Designing an antibody Fv against a DUF3791 protein

The target is a small bacterial DUF3791 domain-containing protein, and the sequence used may be just one domain of it. Its site is a loop and the helices on either side, a surface that mixes hydrophobic side chains with charged, mostly acidic ones.

Target sequence: MNANPILLQKKYARVIEAFAQKAGLTLDNALDYFYHSEVYRLVREGVSDMHCMSDAYLADELMEEYQNG

Starting Fv: VH: QVKLVESGGGVVQPGRSLRLSCEASGFTYRPYFTHWVRQAPGKGLEWVAVIDHKGTKKYYADSVKGRFTISRDNSKNTVFMQMDSLRAEDTAVYYCHRFVSTGEGVFDYWGQGTLVTVSS VL: DIQMTQSPSTLSASVGDRVTITCRASQSIDNYLAWYQQKAGKAPKLLIYKADELLSGVPSRFSGSGSETDFTLTISSLQPDDVATYYCQQTYPIPRTFGQGTKVEIK

Computed backbone of the complex, before any changes:
């Protein structure tokens, strides 16, 4: 269950780490980008099925957002 | 105007195939997922399948797994469901459905449905 | 797969009555539960998501509550326009299973 704040925070940390690796960013910069991203908003809101997706899927979506913006 | 329109329903014999289409128009926000939901005559709603915006994540209800294939053609704004090895229990109205969140609200969109009848 | 069990299957009440429909999940779904209204011959319509969040335009007599496995849809004062079948749906793990439905009628 991913609405629990602690479980969500752990999931966010894993997504941020994967994104940082893909993008060649520091963890601090990756963290800052994630929390301002559309990917974060969708996962937080829990409505558009993004909250069900794997850490790898979300990191790939975040990377795509980063490359387009 | 945002809308979804299903087509491709009809009457077929058991063991035959049909292909359903769900054409989308008017969406200005990225719709990440599109679902198929069916309803047998006089019965409840049953979730059937989902596809993501890229067509790379696809999931199916156990009742249709191995027989139905969801796909999409983004150049046509259309999601498809290929239904093979049809059975009498697949008789239903088939809806496509999107459940989306924007920064300003939550919206659900349904087509009006397309009827599939599987009978000998 | 998570099974969703609704109760009752049918419900008959008078205009103005408080109506309660329950939905039970076979395992915890946190608050990822939606309620739909379906009138005869029409596509379903979302009323409530995340257990208690009303969509814009849904009358305030509708409310949702619950978490984990036990959820309730309440109509505080039943109106003729509320005659419909109501479905719950869990919206976290795929597959997105529905309850079997509750038909609400006016006596």
């Amino acid at each position: 269950m991913n609405a629990n704040p602690i479980l969500l925070q752990k999931k966010y940390a894993r997504v941020i780490e994967a994104f940082a690796q893909k993008a060649g960013l520091t963890l601090d910069n990756a963290l800052d980008y994630f929390y301002h991203s559309e990917v974060y908003r969708l996962v937080r809101e829990g409505v558009s099925d993004m909250h069900c997706m794997s850490d790898a899927y979300l990191a790939d979506e975040l990377m795509e957002e980063y490359q387009n913006g | 105007q945002v809308k979804l329109v299903e087509s491709g329903g009809g009457v077929v014999q058991p063991g035959r195939s049909l292909r359903l289409s769900c054409e989308a128009s008017g969406f200005t926000y990225r719709p990440y997922f599109t679902h198929w939901v069916r309803q047998a005559p006089g019965k409840g709603l049953e979730w059937v399948a989902v596809i993501d915006h890229k067509g790379t994540k696809k999931y199916y209800a156990d009742s249709v797994k191995g027989r139905f294939t969801i796909s999409r053609d983004n150049s046509k704004n259309t999601v498809f469901m290929q239904m093979d090895s049809l059975r009498a229990e697949d008789t239903a109205v088939y809806y496509c459905h999107r459940f989306v969140s924007t920064g300003e609200g939550v919206f659900d969109y349904w087509g009006q449905g397309t009827l599939v009848t599987v009978s000998s | 797969d998570i099974q969703m069990t609704q109760s009752p299957s049918t419900l008959s009440a008078s205009v103005g009555d408080r109506v309660t429909i329950t939905c039970r999940a076979s395992q915890s779904i946190d608050n990822y539960l939606a309620w739909y209204q379906q009138k005869a011959g029409k596509a379903p319509k979302l009323l409530i998501y995340k257990a208690d969040e009303l969509l814009s335009g849904v009358p305030s007599r509708f409310s949702g509550s619950g978490s984990e496995t036990d959820f309730t849809l309440t109509i505080s004062s039943l109106q003729p326009d509320d005659v419909a079948t109501y479905y719950c749906q869990q919206t976290y793990p795929i597959p997105r299973t529905f309850g079997q439905g509750t038909k609400v009628e006016i006596k």

Every structure and outcome here comes from computed predictions of the interface, and no affinity is measured. Binder residues are labelled heavy or light and numbered sequentially along each chain. Each step mutates the template, meaning the best design so far.

The first step, heavy F33L in CDR-H1, is predicted to impair binding severely. Heavy Phe33 rests against target Asp49, Met50 and Met53, and with leucine the Fv cannot be placed reliably. Leucine is also hydrophobic, so the breadth of the flat ring is probably what matters. The starting design remains the template.

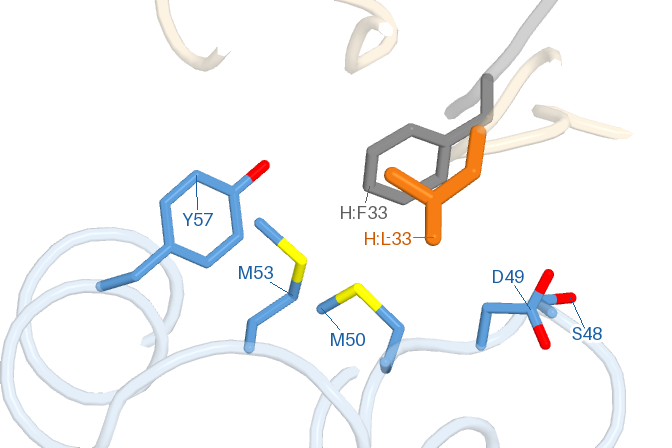
Heavy F33L, with the old side chain in gray, the new one in orange, and target residues including Asp49, Met50 and Met53 in blue. Here and below, any dashes link polar atoms that lie close in one sampled model; the text follows the consensus of the predictions, so the two can differ.

With light Y32D in CDR-L1, predicted affinity is much lower. The tyrosine lies against target Gly46 and His51, whereas the mutant has no dependable pose. Aspartate likely covers too little of the loop and is costly to strip of water. Tyrosine stays.

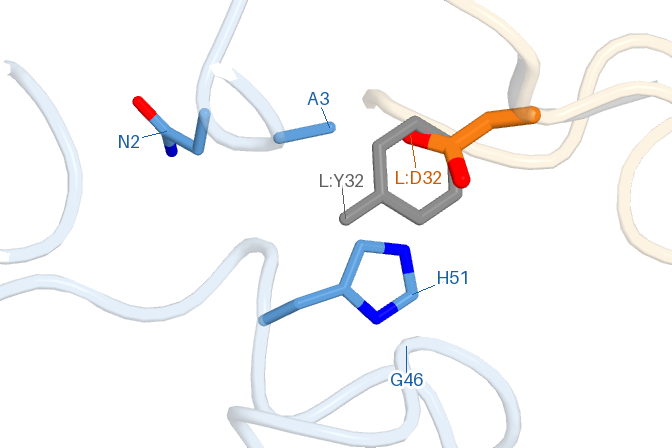
Light Y32D, overlaid on the template's pose, near target Gly46 and His51.

Heavy S101E in CDR-H3 is computed to be highly unfavorable. The serine hydrogen-bonds to target Arg41 and Glu45 and touches target Val47, while its backbone also bonds to that arginine. The mutant's placement is uncertain, but glutamate plausibly crowds this spot and repels target Glu45. The template is unchanged.

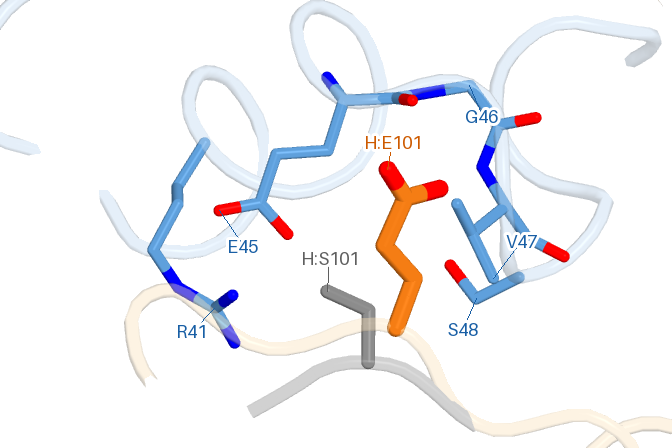
Heavy S101E, overlaid on the template's pose, beside target Arg41, Glu45 and Val47.

Heavy Y29L in CDR-H1 and light Y32P together are predicted to weaken binding. Leucine cannot reproduce the side-chain hydrogen bonding of heavy Tyr29, which engages target Glu38 and Arg41. Proline removes the ring beside target Gly46 and His51 and constrains the backbone. No trustworthy complex emerges, and the loss cannot be assigned to either mutation. Both are dropped.

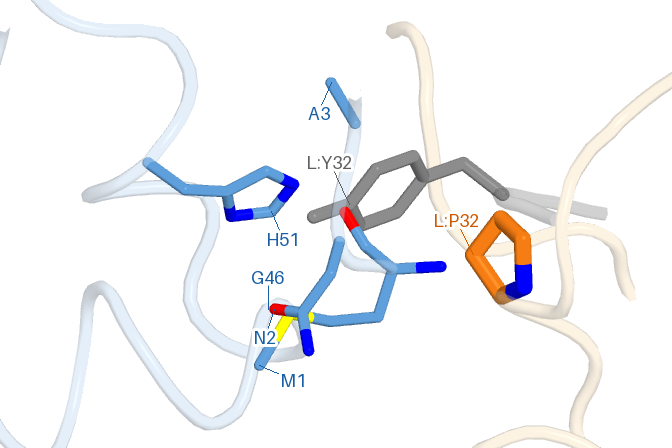
Light Y32P with target Ala3, Gly46 and His51.

The next step pairs heavy F99K with heavy S101R, both in CDR-H3, and predicted affinity is far lower. Both original residues touch target Val47, and the serine also bonds to target Arg41 and Glu45. The mutant's binding mode is unresolved. Two long cations probably suit a hydrophobic patch beside an arginine poorly, even on an acidic target. Neither is kept.

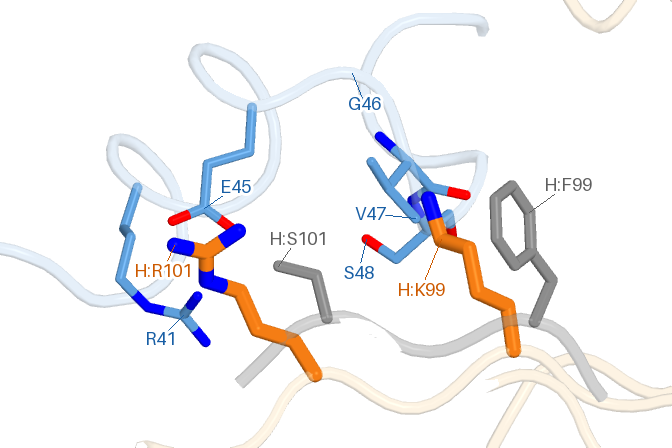
Heavy F99K and S101R, overlaid on the template's pose, near target Arg41, Glu45 and Val47.

Heavy V106D, also in CDR-H3, is predicted to impair binding. Heavy Val106 makes a hydrophobic contact with target Val47, and the aspartate version has no well-defined pose. Burying a carboxylate against a nonpolar side chain is the likely penalty, so valine remains.

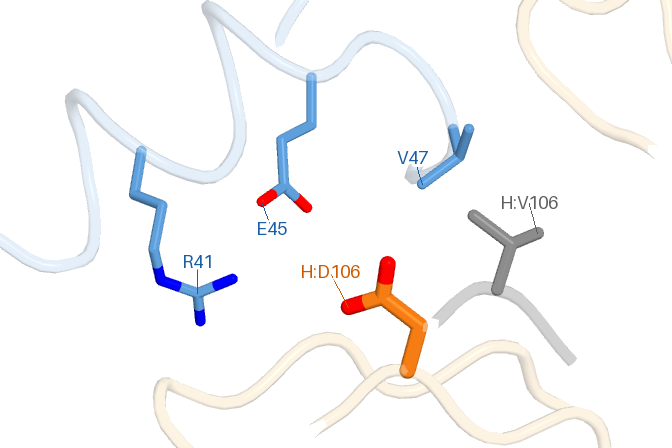
Heavy V106D near target Arg41, Glu45 and Val47.

Light I94F in CDR-L3 is predicted to strengthen binding. Isoleucine only grazes target Met53, whereas phenylalanine settles against target Asp49. The larger side chain seems to fill space beside the target loop, outweighing a lost contact between light Tyr32 and target Gly46. This design becomes the template.

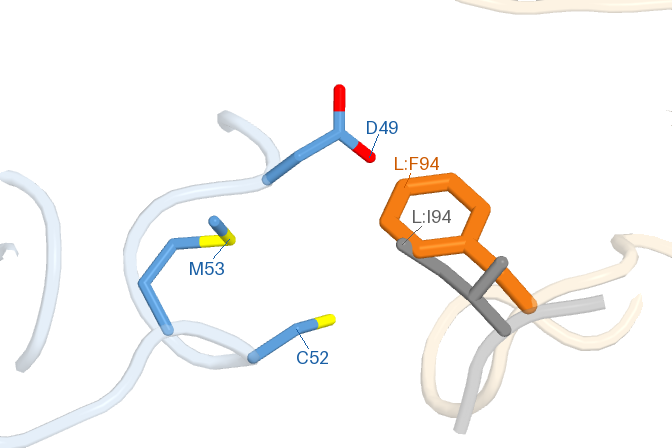
Light I94F beside target Asp49, Cys52 and Met53.

Light R96S, in the same loop, is predicted to weaken binding greatly. The arginine forms a salt bridge with target Asp49, and without it no reliable complex is found. Heavy Phe33, heavy His35 and light Phe94 also surround that aspartate, and such an enclosed charge probably needs a countercharge. Arginine is retained.

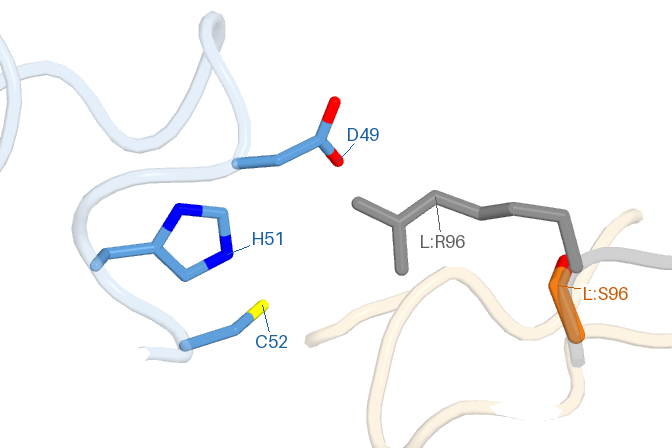
Light R96S with target Asp49, His51 and Cys52.

Light F94G is computed to be unfavorable. Glycine gives up the ring's contact with target Asp49 and makes no lasting contact of its own. Elsewhere, heavy Val106 and light Tyr49 reach target Glu45, light Tyr32 regains target Gly46, and heavy Ser101 leaves target Val47. These adjustments apparently cannot replace the missing bulk, and phenylalanine stays.

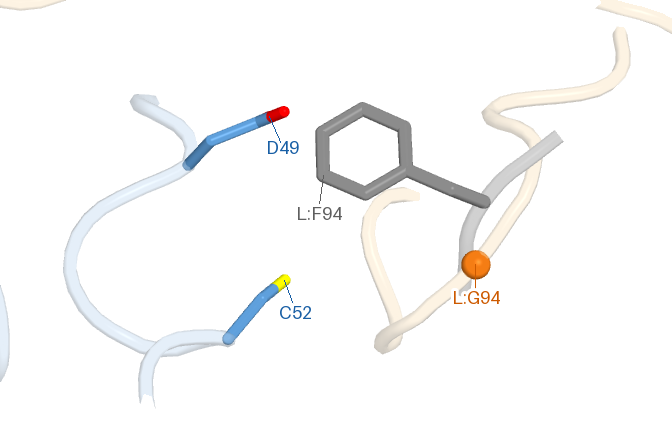
Light F94G beside target Asp49 and Cys52.

When heavy F99L is combined with light Y92K in CDR-L3, predicted affinity is higher. Leucine still sits against target Val47, and lysine, like the tyrosine before it, only skims target Cys52. The differences lie elsewhere: light Asp30 and Tyr32 now touch target Ala3, light Asn31 touches target Asn2, and heavy Ser101 loses target Val47. Engaging the target's N-terminus may explain the gain, though neither mutation can be credited alone. Both enter the template.

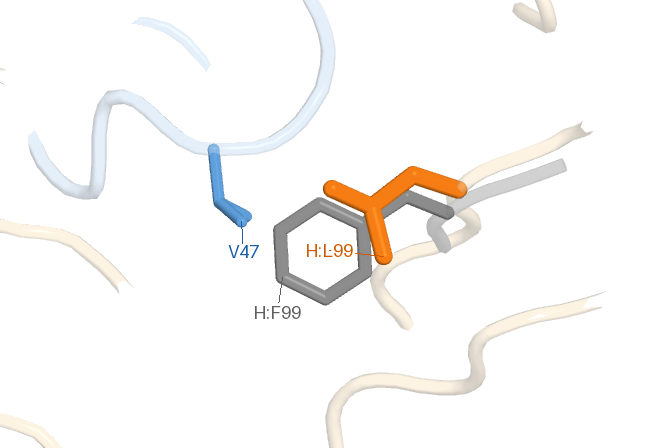
Heavy F99L next to target Val47.

Light N31D in CDR-L1 leaves predicted affinity about the same. Aspartate resembles asparagine in shape and keeps both the hydrogen bond and the packing with target Asn2. Light Tyr32 slips off target Ala3 and light Lys50 stops packing against target Glu45, at no evident net cost. The template keeps asparagine.

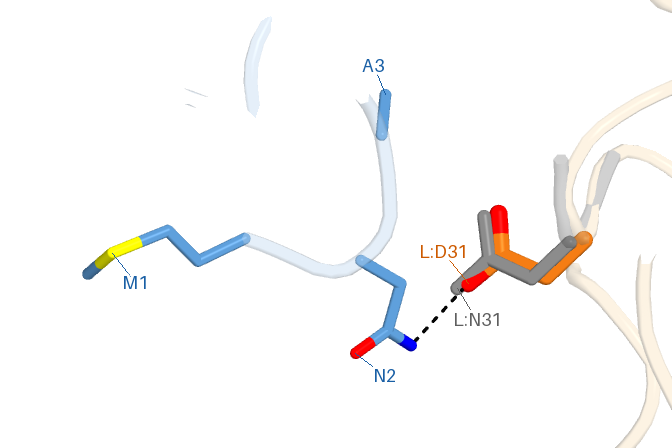
Light N31D with target Met1, Asn2 and Ala3.

Heavy T102I in CDR-H3 is predicted to improve binding. The threonine's backbone hydrogen bond to target Arg41 gives way to a glancing touch, and heavy Arg30 loses its salt bridge with target Glu61. The contacts therefore do not explain the gain. Isoleucine is carried forward.

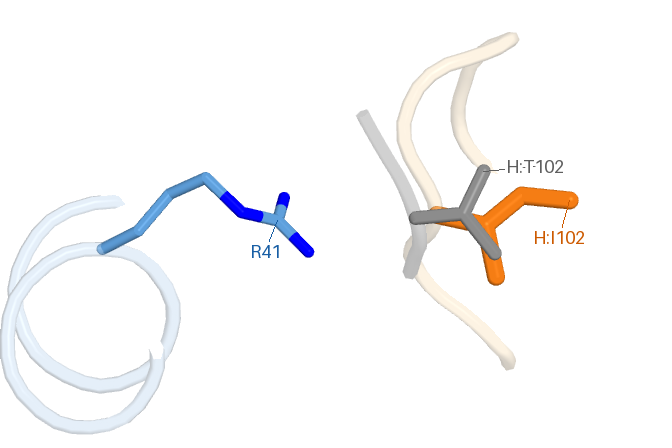
Heavy T102I beside target Arg41.

Light Y32R is computed to be strongly unfavorable. In the current template the tyrosine spans target Ala3, Gly46 and His51, while arginine holds only the histidine. As with aspartate and proline here, the likely problem is the loss of a broad ring that can cover several neighbors at once. The mutation is discarded.

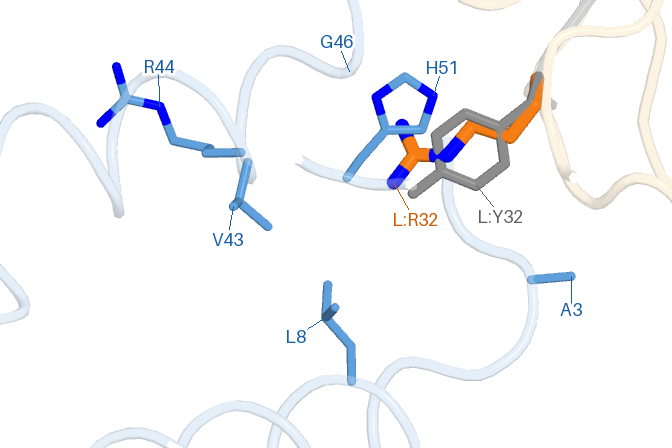
Light Y32R among target Ala3, Arg44, Gly46 and His51.

Heavy G103R in CDR-H3 is computed to be roughly neutral. Neither glycine nor arginine contacts the target consistently, so the added bulk and charge probably face solvent. The template stays as it is.

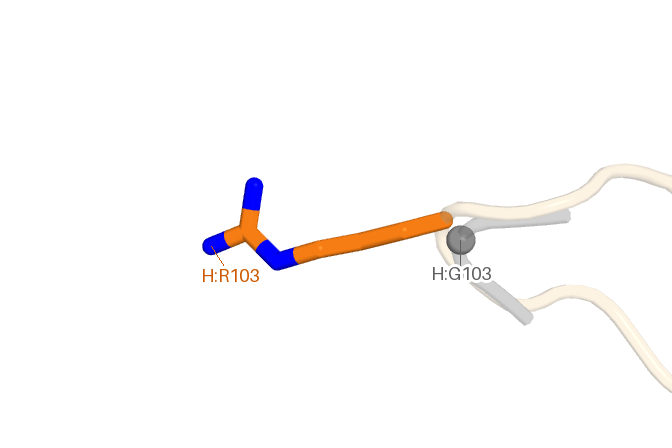
Heavy G103R, with no target residue near enough to be drawn.

Heavy K57Q in CDR-H2, made with light R96K, has little effect on predicted affinity. Glutamine lies against target Met53 and Tyr57 just as lysine does, and light Lys96 preserves the salt bridge to target Asp49. Set beside light R96S, this suggests that positive charge matters more at that position than arginine's particular shape. Neither mutation is adopted.

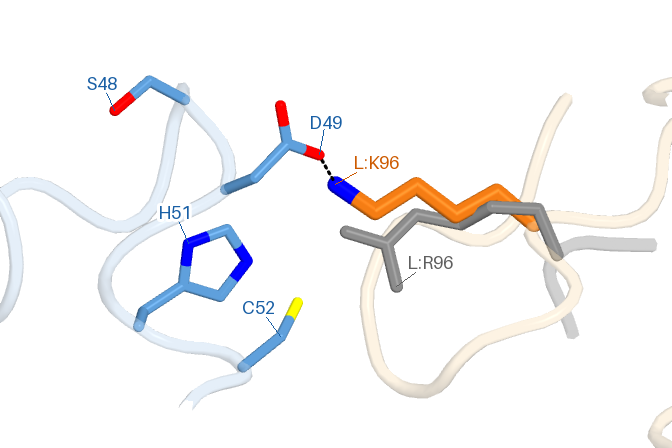
Light R96K with target Ser48, Asp49, His51 and Cys52.

Heavy Y32R in CDR-H1 plus heavy K54D in CDR-H2 is predicted to impair binding sharply. The tyrosine covers target Leu42 and Met50, and the lysine forms salt bridges with target Glu61 and Glu64. The mutant cannot be positioned with confidence. A charge facing hydrophobic residues or an acid facing acids could each be responsible, and both mutations are set aside.

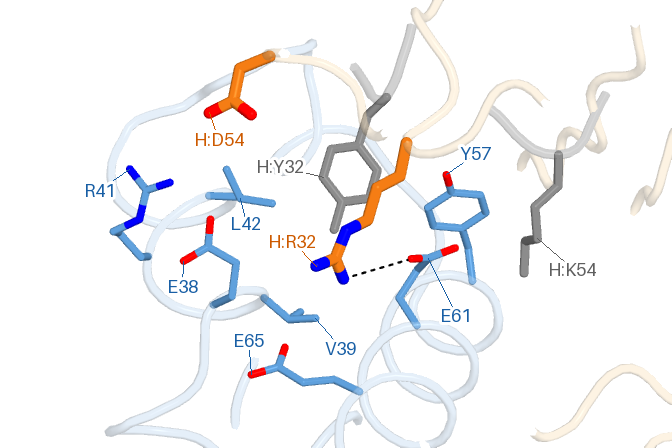
Heavy Y32R and K54D with target Arg41, Leu42, Glu61 and Glu64.

With heavy I102T and the CDR-L1 mutation light D30G, predicted affinity is lower. Threonine recovers its backbone hydrogen bond to target Arg41, while glycine loses the aspartate's contact with target Ala3. Since heavy T102I alone is computed to be favorable, reversing it probably contributes, but the glycine's share is unknown. The template is unchanged.

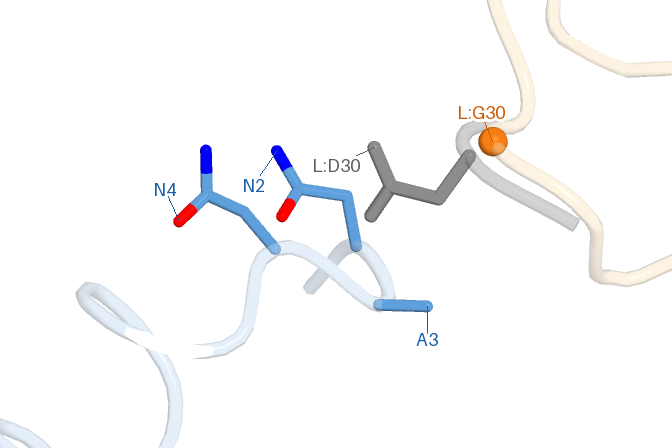
Light D30G near target Asn2, Ala3 and Asn4.

Heavy S101V is predicted to weaken binding. Valine trades the serine's hydrogen bonds to target Arg41 and Glu45 for a contact with target Leu42. The backbone of heavy Gly103 now bonds to target Arg41, but heavy Glu104 comes close to the like charge of target Glu45. Together with the glutamate and arginine variants, this suggests that a small polar residue fits best. Serine stays.

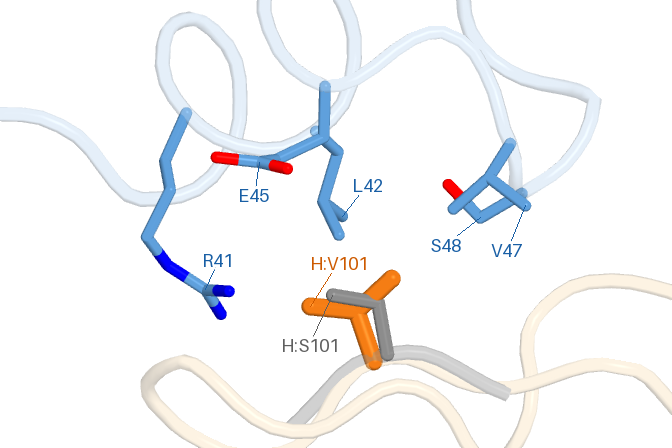
Heavy S101V among target Arg41, Leu42, Glu45 and Val47.

The best design overall carries heavy F99L and T102I with light Y92K and I94F. Its predicted affinity is much higher than that of the starting Fv, and its interface is modelled with confidence.

Final Fv: VH: QVKLVESGGGVVQPGRSLRLSCEASGFTYRPYFTHWVRQAPGKGLEWVAVIDHKGTKKYYADSVKGRFTISRDNSKNTVFMQMDSLRAEDTAVYYCHRLVSIGEGVFDYWGQGTLVTVSS VL: DIQMTQSPSTLSASVGDRVTITCRASQSIDNYLAWYQQKAGKAPKLLIYKADELLSGVPSRFSGSGSETDFTLTISSLQPDDVATYYCQQTKPFPRTFGQGTKVEIK

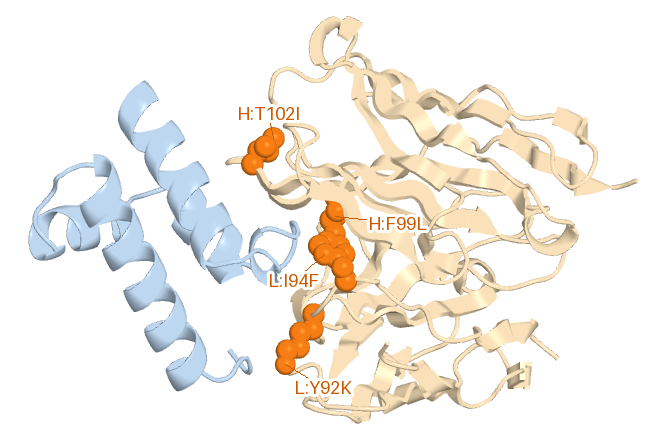
The whole final complex, with the target in pale blue, the binder in pale orange, and side chains that differ from the start as orange spheres.

The predictions favor a binder that encloses the target loop with aromatic rings and answers its charge. Heavy Phe33 covers target Asp49, Met50 and Met53, light Phe94 meets target Asp49 and Cys52, and light Tyr32 spans target Ala3, Gly46 and His51. Target Asp49 also takes a hydrogen bond from heavy His35 and appears to need a cation, arginine or lysine, at light position 96. Around target Val47, the favored side chains are hydrophobic, with leucine or phenylalanine at heavy 99 and valine at heavy 106.

Along the helices, the predictions favor a small hydrogen-bonding serine at heavy 101, facing target Arg41 and Glu45, and isoleucine over threonine at heavy 102, for reasons the contacts leave open. They also support keeping heavy Tyr32 on target Leu42 and Met50 and heavy Lys54 opposite target Glu61 and Glu64, although those two are only tested together. The changes to avoid are removing the rings at heavy 33, light 32 and light 94, enlarging heavy 101, placing charges against target Val47, and leaving target Asp49 without a positive partner.